Biochemist: The target is a lipocalin-like domain-containing protein from Rhodobacterales. Its sequence is: MLRKLLTILAILCAAPAAAQNFTTAGEVRPILDMTRGSWVAIRDYGGKDLIYFTHLLAWRCGLSEIRYGLNGAAPNTAFKMEACHEGTAQPNALSGDDVYVTQPAGSVTEVRVKLIYDDGSSEEARFARDAILMQ

The starting design is a 64-residue minibinder: NKYLRILFLIFEQWVKLFGNEKYREKVKAIYEEFMEEKGDDPSEDDVQEFIKELQEYWIFELLP

Backbone model:
């Protein structure tokens, strides 16, 4: 009896959860915890340092805020996230390319990041330039 | 292994990230080639490498 009830519940839970569930803190946190090293990337391009948050933005529907700080500064600068497209088939899809901030070439030696999840919890990480610099 | 699942979830999210068919075809090709190379026992470092490959394509193809 109980095993049959659990099987029915498992089927019901699986059907509605498919490709559209990454809109909550609980869904995105495990992914971001396992991919911490990809939260930030730096590109040396066009005489500038470009600091990318693309991976975080791909999961932004479970986040309330991305904040950062550079070169020892506390992570108190809010990154302007494109809003989650709630209620659409692809809520985390990006409609634009606003995925980075710009600094003078070579000037960024460290990035601190603070994520605020939709449940109000937060996480921080710190990255030396050479750990996140793209080739 | 849990990194196989994570790689698939990242692929699914990135293939849907932009609505361009050329982009989607390329993301699929990157994923297929990556999984063929890495096989069935990827590491956490392989996950980081995959995201780096996706970011490099996205940056060079879709940004100035």
């Amino acid at each position: 009896m109980l095993r049959k009830l659990l099987t029915i519940l498992a089927i019901l839970c699986a059907a509605p959860a498919a490709a559209q569930n990454f809109t909550t803190a609980g869904e995105v946190r495990p992914i971001l915890d396992m991919t911490r090293g990809s939260w930030v990337a730096i590109r040396d391009y066009g005489g500038k340092d470009l600091i990318y948050f693309t991976h975080l933005l791909a999961w932004r529907c479970g986040l309330s805020e991305i904040r950062y700080g550079l070169n020892g500064a506390a992570p108190n600068t809010a990154f302007k996230m494109e809003a989650c497209h709630e209620g659409t088939a692809q809520p985390n899809a990006l409609s634009g390319d606003d995925v980075y901030v710009t600094q003078p070439a070579g000037s960024v030696t460290e990035v601190r990041v603070k994520l605020i999840y939709d449940d109000g919890s937060s996480e921080e990480a710190r990255f030396a330039r050479d750990a996140i610099l793209m080739q | 292994n849990k990194y196989l699942r994570i790689l698939f979830l990242i692929f699914e999210q990135w293939v849907k990230l932009f609505g361009n068919e050329k982009y989607r075809e390329k993301v699929k090709a990157i994923y297929e080639e990556f999984m063929e190379e890495k096989g069935d026992d990827p590491s956490e470092d392989d996950v980081q490498e995959f995201i780096k490959e996706l970011q490099e394509y996205w940056i060079f193809e879709l940004l100035p």

Where does it sit on the target?

Structural biologist: Binder helix 1 lies against target residues including Phe22, Ile31, Met34, Ala58 and Leu94, while helix 3 reaches the target's Ser38, Arg43, Tyr52, His55 and Met134. All structures and binding outcomes here are computed predictions, with no experimental measurement behind them. Each round compares one replacement in the binder with the parent, the best design so far.

Biochemist: Leu17, in helix 1, rests against target Ala58 and Leu94 and shares a backbone hydrogen bond with the latter. Can L17Y be regarded as beneficial?

Structural biologist: No, it is predicted to be strongly detrimental, so the parent stays. Tyrosine touches target Ala58 and Ala93 but loses both links to Leu94, which also parts from binder Phe18. The large ring probably fits poorly beside this target loop.

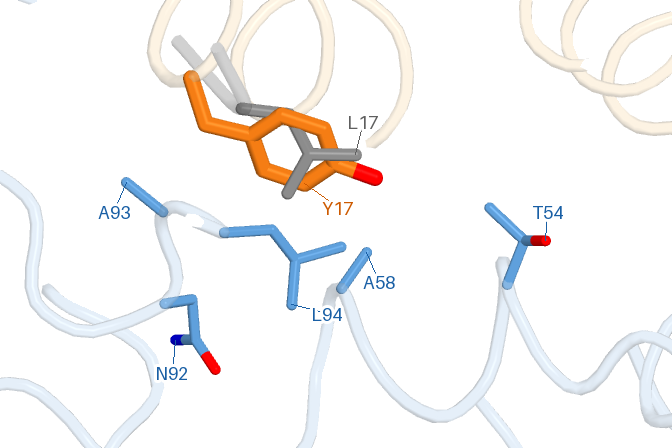
L17Y beside target Ala58, Ala93 and Leu94, with the old side chain gray, the new one orange and target residues blue. Dashes in these pictures mark polar contacts in a single prediction; the text goes by what most predictions agree on, which may be fewer bonds.

Biochemist: Gln55, in helix 3, only grazes target Ser38, Ala41, His55 and Met134. What happens to binding with Q55W?

Structural biologist: It is predicted to deteriorate, and glutamine stays. Tryptophan lies against target Ala41, Tyr52, Thr54, His55 and Met134, while binder Trp14 shifts from target Thr54 to His55. The added bulk may cost more in rearrangement than it returns in packing.

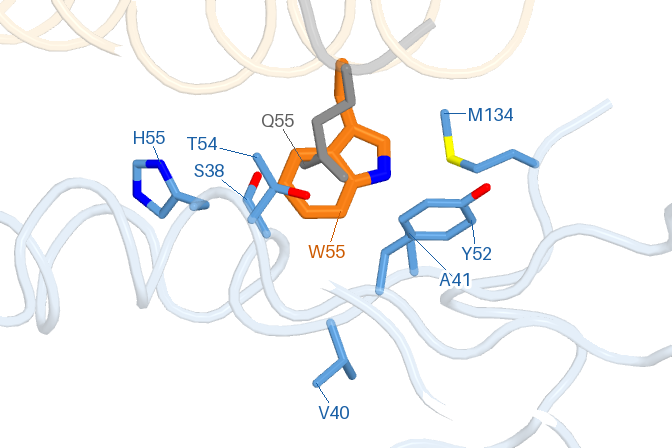
Q55W among target Ala41, Tyr52, Thr54, His55 and Met134.

Biochemist: Ile51, also in helix 3, sits against target Thr35, Ser38 and His55. If I introduce I51V, does binding go down?

Structural biologist: No, predicted binding goes up sharply, and this becomes the parent. Valine keeps the same partners. Binder Ile10 now reaches target Ile31 and Trp59, and binder Trp14 hydrogen-bonds to target His55, though binder Gln13 stops packing against target Ala58. Trimming one carbon may let both helices settle more comfortably.

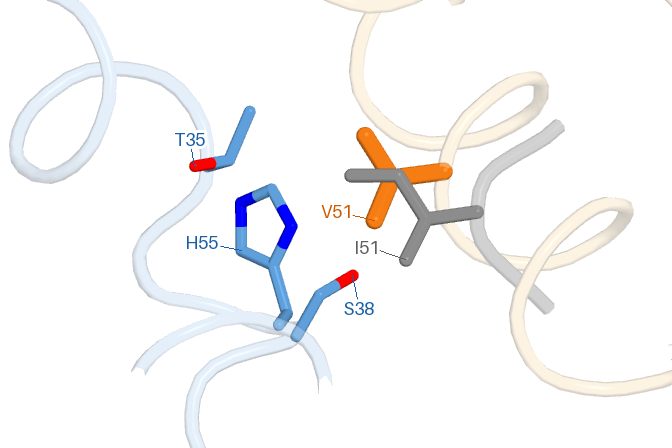
I51V with target Thr35, Ser38 and His55.

Biochemist: Take that Ile10, in helix 1, now touching target Ile31 and Trp59. Does I10N disrupt association?

Structural biologist: Yes, modelled association is badly disrupted, so isoleucine stays. Asparagine keeps target Trp59 but loses Ile31. An amide likely sheds water here without finding enough polar partners in return.

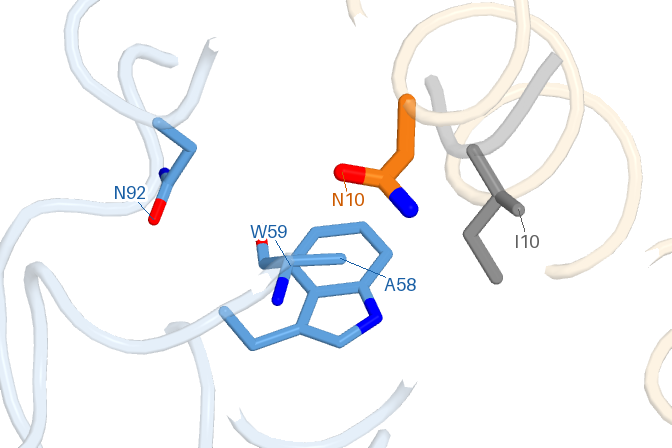
I10N near target Ala58, Trp59 and Asn92, with the old binder laid onto the new pose.

Biochemist: Lys16, in helix 1, leans on target Gln90. Does K16N improve recognition?

Structural biologist: No, predicted recognition is essentially unaffected, and the parent stands. Asparagine still meets target Gln90, which suggests this contact needs neither lysine's length nor its charge.

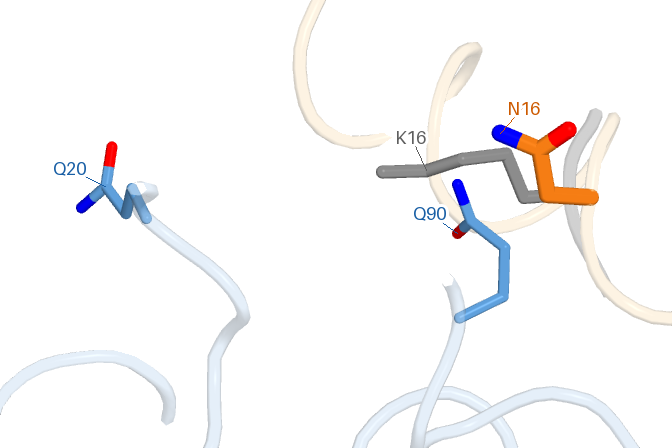
K16N near target Gln20 and Gln90.

Biochemist: Glu56, in helix 3, touches target Met134. E56K reverses its charge, and I'm worried that might wreck binding. Should I be?

Structural biologist: No, it seems to leave computed binding alone, and it isn't adopted. Lysine also touches target Met134, probably through the hydrocarbon stretch that both side chains offer. Binder Trp14 loses target Thr54 and His55 at no evident net cost.

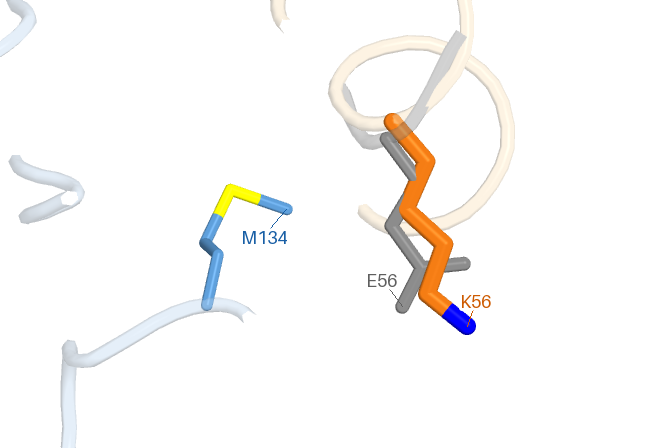
E56K beside target Met134.

Biochemist: Glu44, in helix 3, lies against target Met34. Is E44R beneficial for engagement?

Structural biologist: No, it is predicted to be inconsequential, so glutamate stays. Arginine keeps target Met34 and adds a hydrogen bond to the backbone of target Asp33. Competition from water, or binder Ile10's loss of target Ile31, may offset that gain.

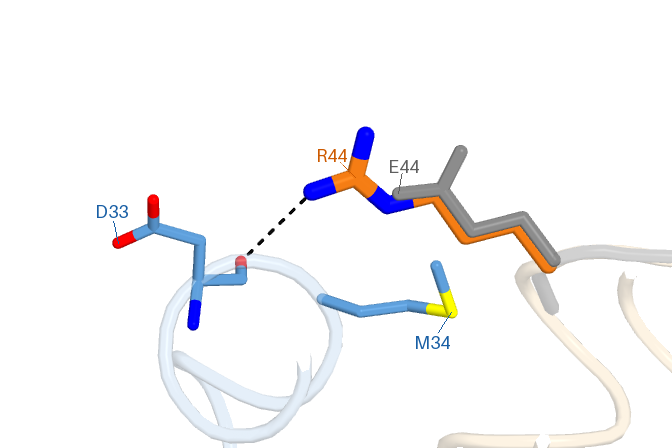
E44R with target Asp33 and Met34.

Biochemist: Leu9, in helix 1, contacts target Phe22. What happens when the binder carries L9F?

Structural biologist: Binding is expected to stay about level, and the parent is unchanged. Phenylalanine meets the same target ring, while binder Gln13 loses its hydrogen bond to target Ala58. Either hydrophobic side chain seems adequate.

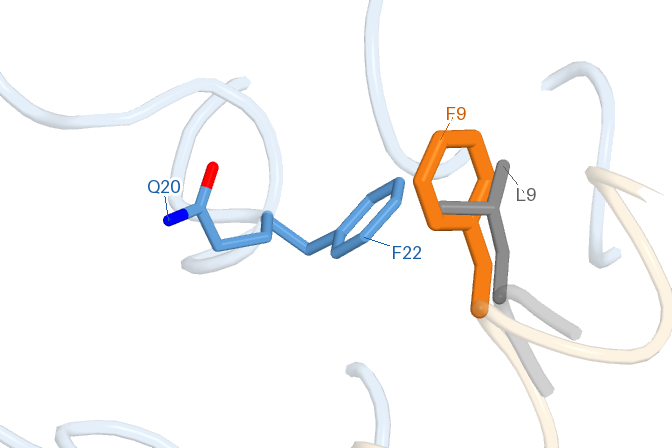
L9F near target Gln20 and Phe22.

Biochemist: Back to Val51, against target Thr35, Ser38 and His55. If I introduce V51N among those polar residues, does binding go down?

Structural biologist: Yes, it drops steeply in the prediction, and valine stays. Asparagine touches target Thr35 and hydrogen-bonds to Ser38 and His55, but binder Ile10 loses target Ile31 and binder Trp14 loses target Thr54. The new bonds probably fail to repay the cost of taking an amide out of water.

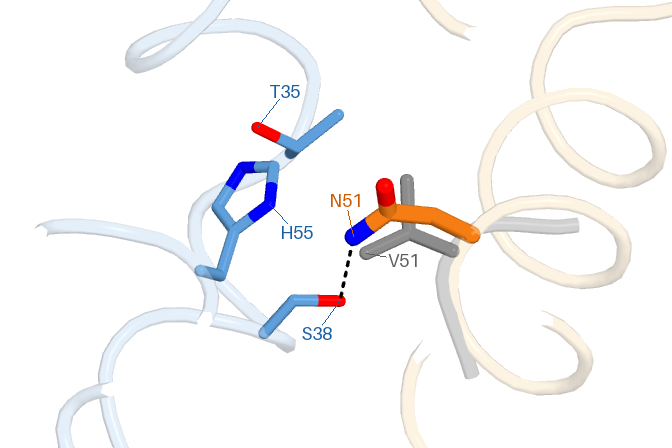
V51N among target Thr35, Ser38 and His55.

Biochemist: Ile59, in helix 3, nestles against target Arg43, Tyr52 and Met134, and its backbone hydrogen-bonds to that arginine. Does I59V confer better recognition?

Structural biologist: No, modelled recognition is much the same, so isoleucine stays. Valine loses the hydrogen bond but keeps the packing partners, suggesting that a branched nonpolar side chain is enough.

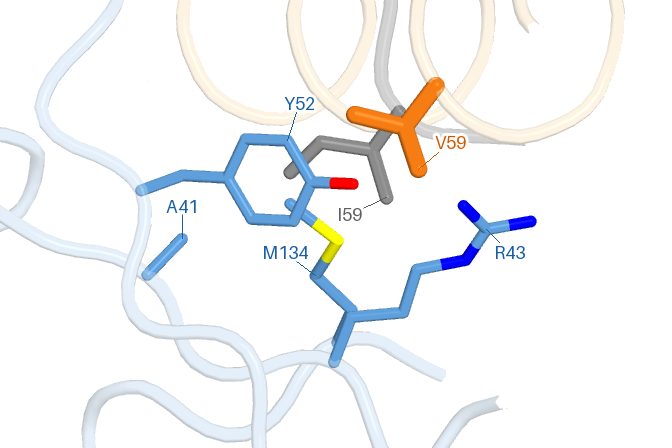
I59V with target Arg43, Tyr52 and Met134.

Biochemist: Tyr3, early in helix 1, rests on target Met34. Should I worry about Y3W?

Structural biologist: Yes, binding is predicted to worsen greatly, and the parent stands. Tryptophan still touches target Met34, but binder Glu44 and Val47 lose that residue, and binder Ile10 loses target Ile31. The wider ring may crowd a methionine that both helices share.

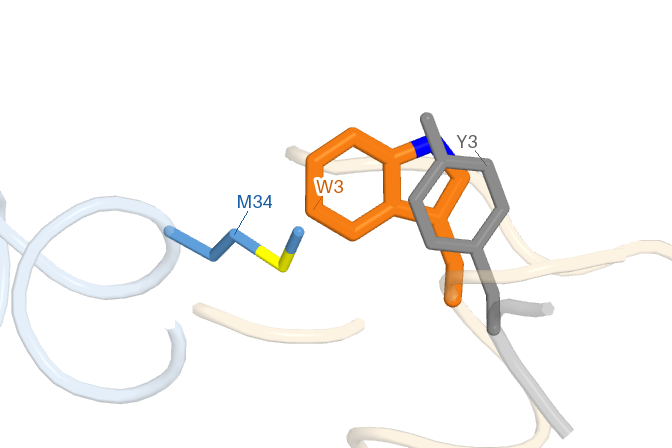
Y3W beside target Met34.

Biochemist: Leu17 still has target Ala58 and Leu94, including the backbone bond. Can L17M be considered beneficial?

Structural biologist: No, it is computed to be highly detrimental, so leucine stays. Methionine keeps target Ala58 but loses both the packing and the bond with Leu94. Hydrophobicity alone seems insufficient, and a flexible, unbranched chain may be a poor copy of leucine's shape.

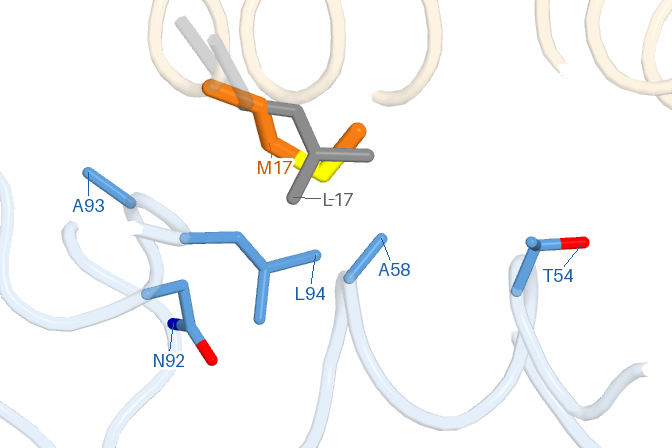
L17M near target Thr54, Ala58 and Leu94.

Biochemist: Phe60, in helix 3, covers target Arg43, Met134 and Gln135. What does F60L do to binding?

Structural biologist: Predicted binding stays roughly level, and the parent is retained. Leucine holds target Arg43 and Met134 while giving up Gln135, so an aromatic ring appears unnecessary here.

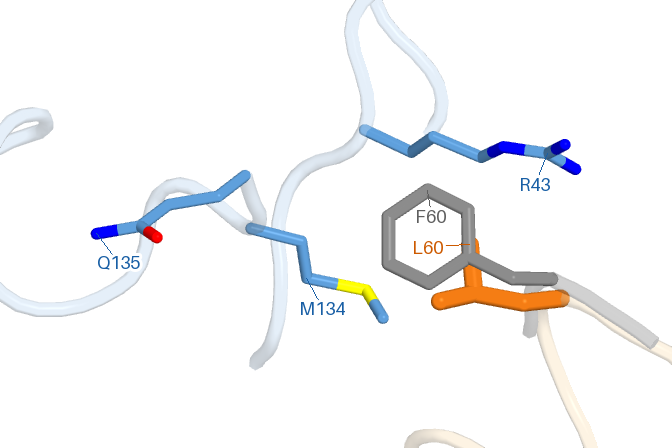
F60L with target Arg43, Met134 and Gln135.

Biochemist: Suppose I introduce L17Y again, now with Val51 present and Leu17 still against target Ala58 and Leu94. Does binding fall?

Structural biologist: Yes, predicted binding again falls a long way, so leucine stays. Tyrosine touches target Ala58, Asn92 and Ala93 and hydrogen-bonds to the Ala58 backbone, but loses Leu94. The new bond apparently cannot make up for a poor fit.

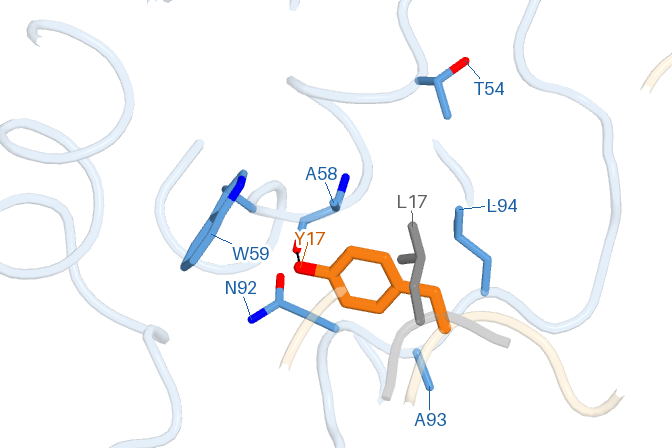
L17Y among target Ala58, Asn92, Ala93 and Leu94.

Biochemist: The parent's Phe60 still lies against target Arg43, Met134 and Gln135. Does F60V disrupt association?

Structural biologist: No, predicted association is about the same, and phenylalanine stays. Valine only skims target Arg43 and Met134, so close packing at this position seems dispensable, at least with a nonpolar side chain.

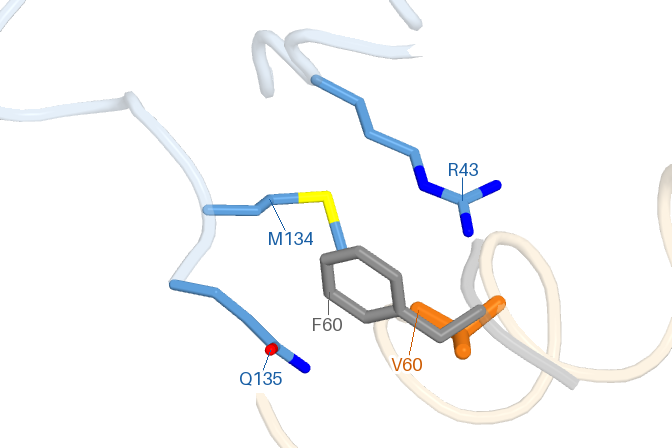
F60V near target Arg43, Met134 and Gln135.

Biochemist: Does V51Y improve recognition, given valine's place against target Thr35, Ser38 and His55?

Structural biologist: No, modelled recognition worsens severely, and valine stays. Tyrosine keeps target Thr35, loses Ser38 and hydrogen-bonds to His55 and Trp59, while binder Ile10 and Trp14 lose contacts. Taken with isoleucine and asparagine, this suggests a space suited to something both small and nonpolar.

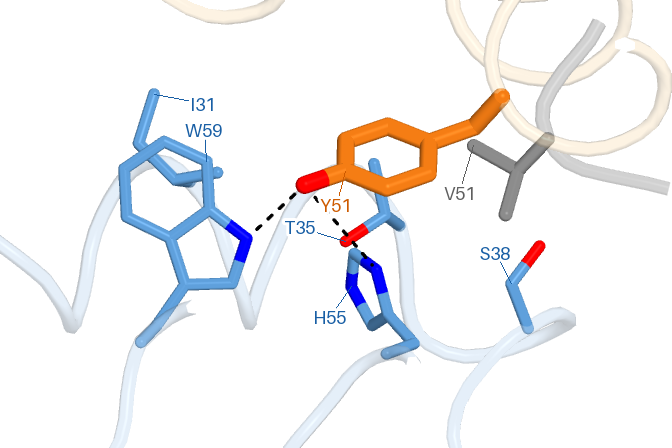
V51Y with target Thr35, Ser38, His55 and Trp59.

Biochemist: What about L17F, where leucine meets target Ala58 and Leu94? Should I fear for binding?

Structural biologist: Yes, predicted binding is far worse, and the parent stands. Phenylalanine keeps both partners and the backbone bond, and adds target Thr54 and Leu57. Binder Trp14 loses its bond to target His55, but that also happens in neutral rounds. The contacts don't explain this result, though a strict need for leucine's shape would fit every replacement here.

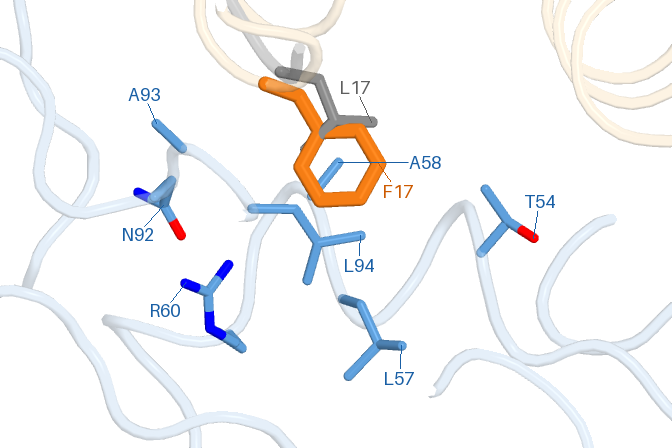
L17F among target Thr54, Leu57, Ala58 and Leu94.

Biochemist: Returning to Phe60, against target Arg43, Met134 and Gln135, can F60N be regarded as beneficial?

Structural biologist: No, it is predicted to be detrimental, so phenylalanine stays. Asparagine only brushes target Arg43. Valine also gives up most of the packing without a penalty, so asparagine's polarity is a likelier cause than its size.

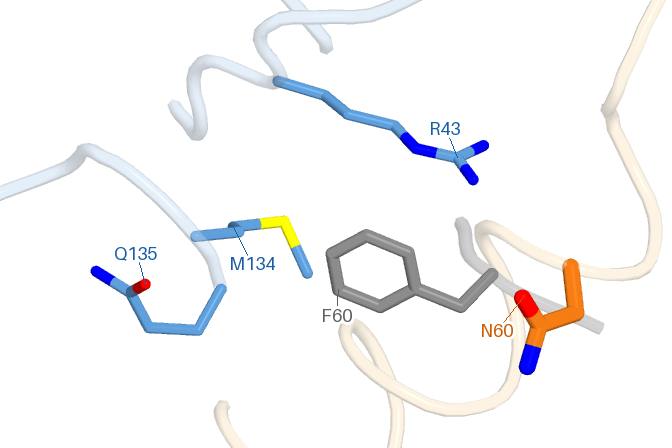
F60N near target Arg43, Met134 and Gln135.

Biochemist: Trp58, in helix 3, rests against target Thr54, Leu94 and Val99. What happens to binding when the binder carries W58V?

Structural biologist: Binding is predicted to improve, and this becomes the parent. Valine makes only glancing contact with target Thr54. Binder Gln55 gains a hydrogen bond to target Ser38, while binder Gln13 loses its bond to target Ala58 and binder Val51 parts from target Thr35. The contacts offer no clear explanation, though removing the bulky ring may relieve crowding.

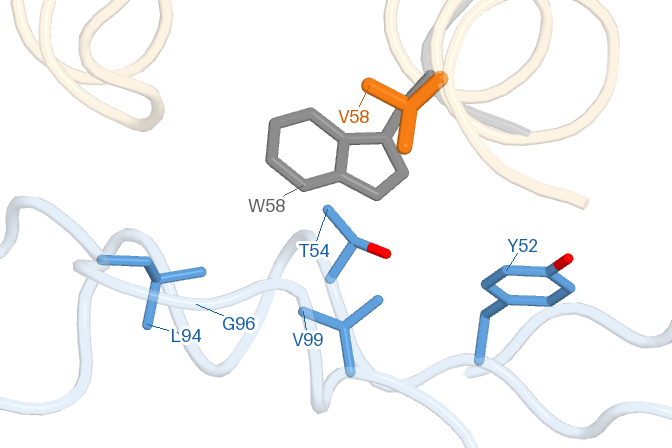
W58V near target Thr54, Leu94 and Val99.

Biochemist: Which design comes out best overall?

Structural biologist: The one carrying I51V and W58V. It is predicted to bind far better than the start, and its interface is modelled with confidence. Its sequence is: NKYLRILFLIFEQWVKLFGNEKYREKVKAIYEEFMEEKGDDPSEDDVQEFVKELQEYVIFELLP

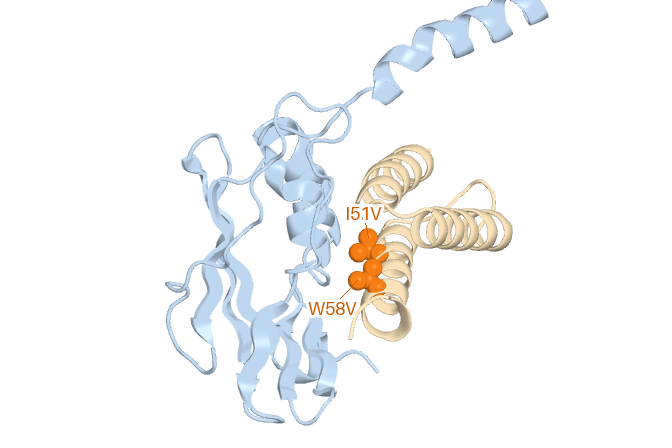
The whole final complex, with the target pale blue, the binder pale orange and the side chains from I51V and W58V as orange spheres.

Biochemist: So what does this target want from a binder?

Structural biologist: The predictions favor nonpolar side chains of closely matched size on two helices. On binder helix 1, they favor leucine at 17 against target Ala58 and Leu94, isoleucine at 10 against target Ile31 and Trp59, and tyrosine over tryptophan at 3 beside target Met34. On helix 3, they favor valine at 51 beside target Ser38 and His55, valine over tryptophan at 58, and glutamine over tryptophan at 55, where it can hydrogen-bond to target Ser38.

Binder positions 9, 59 and 60 accept each nonpolar alternative tried, while 16, 44 and 56 each tolerate a change of charge. The predictions argue against asparagine at 10, 51 or 60, methionine or an aromatic ring at 17, and extra bulk at 3, 51 or 55. Several of those replacements add contacts and still fare worse, so fit seems a better guide here than how much of the target a side chain touches.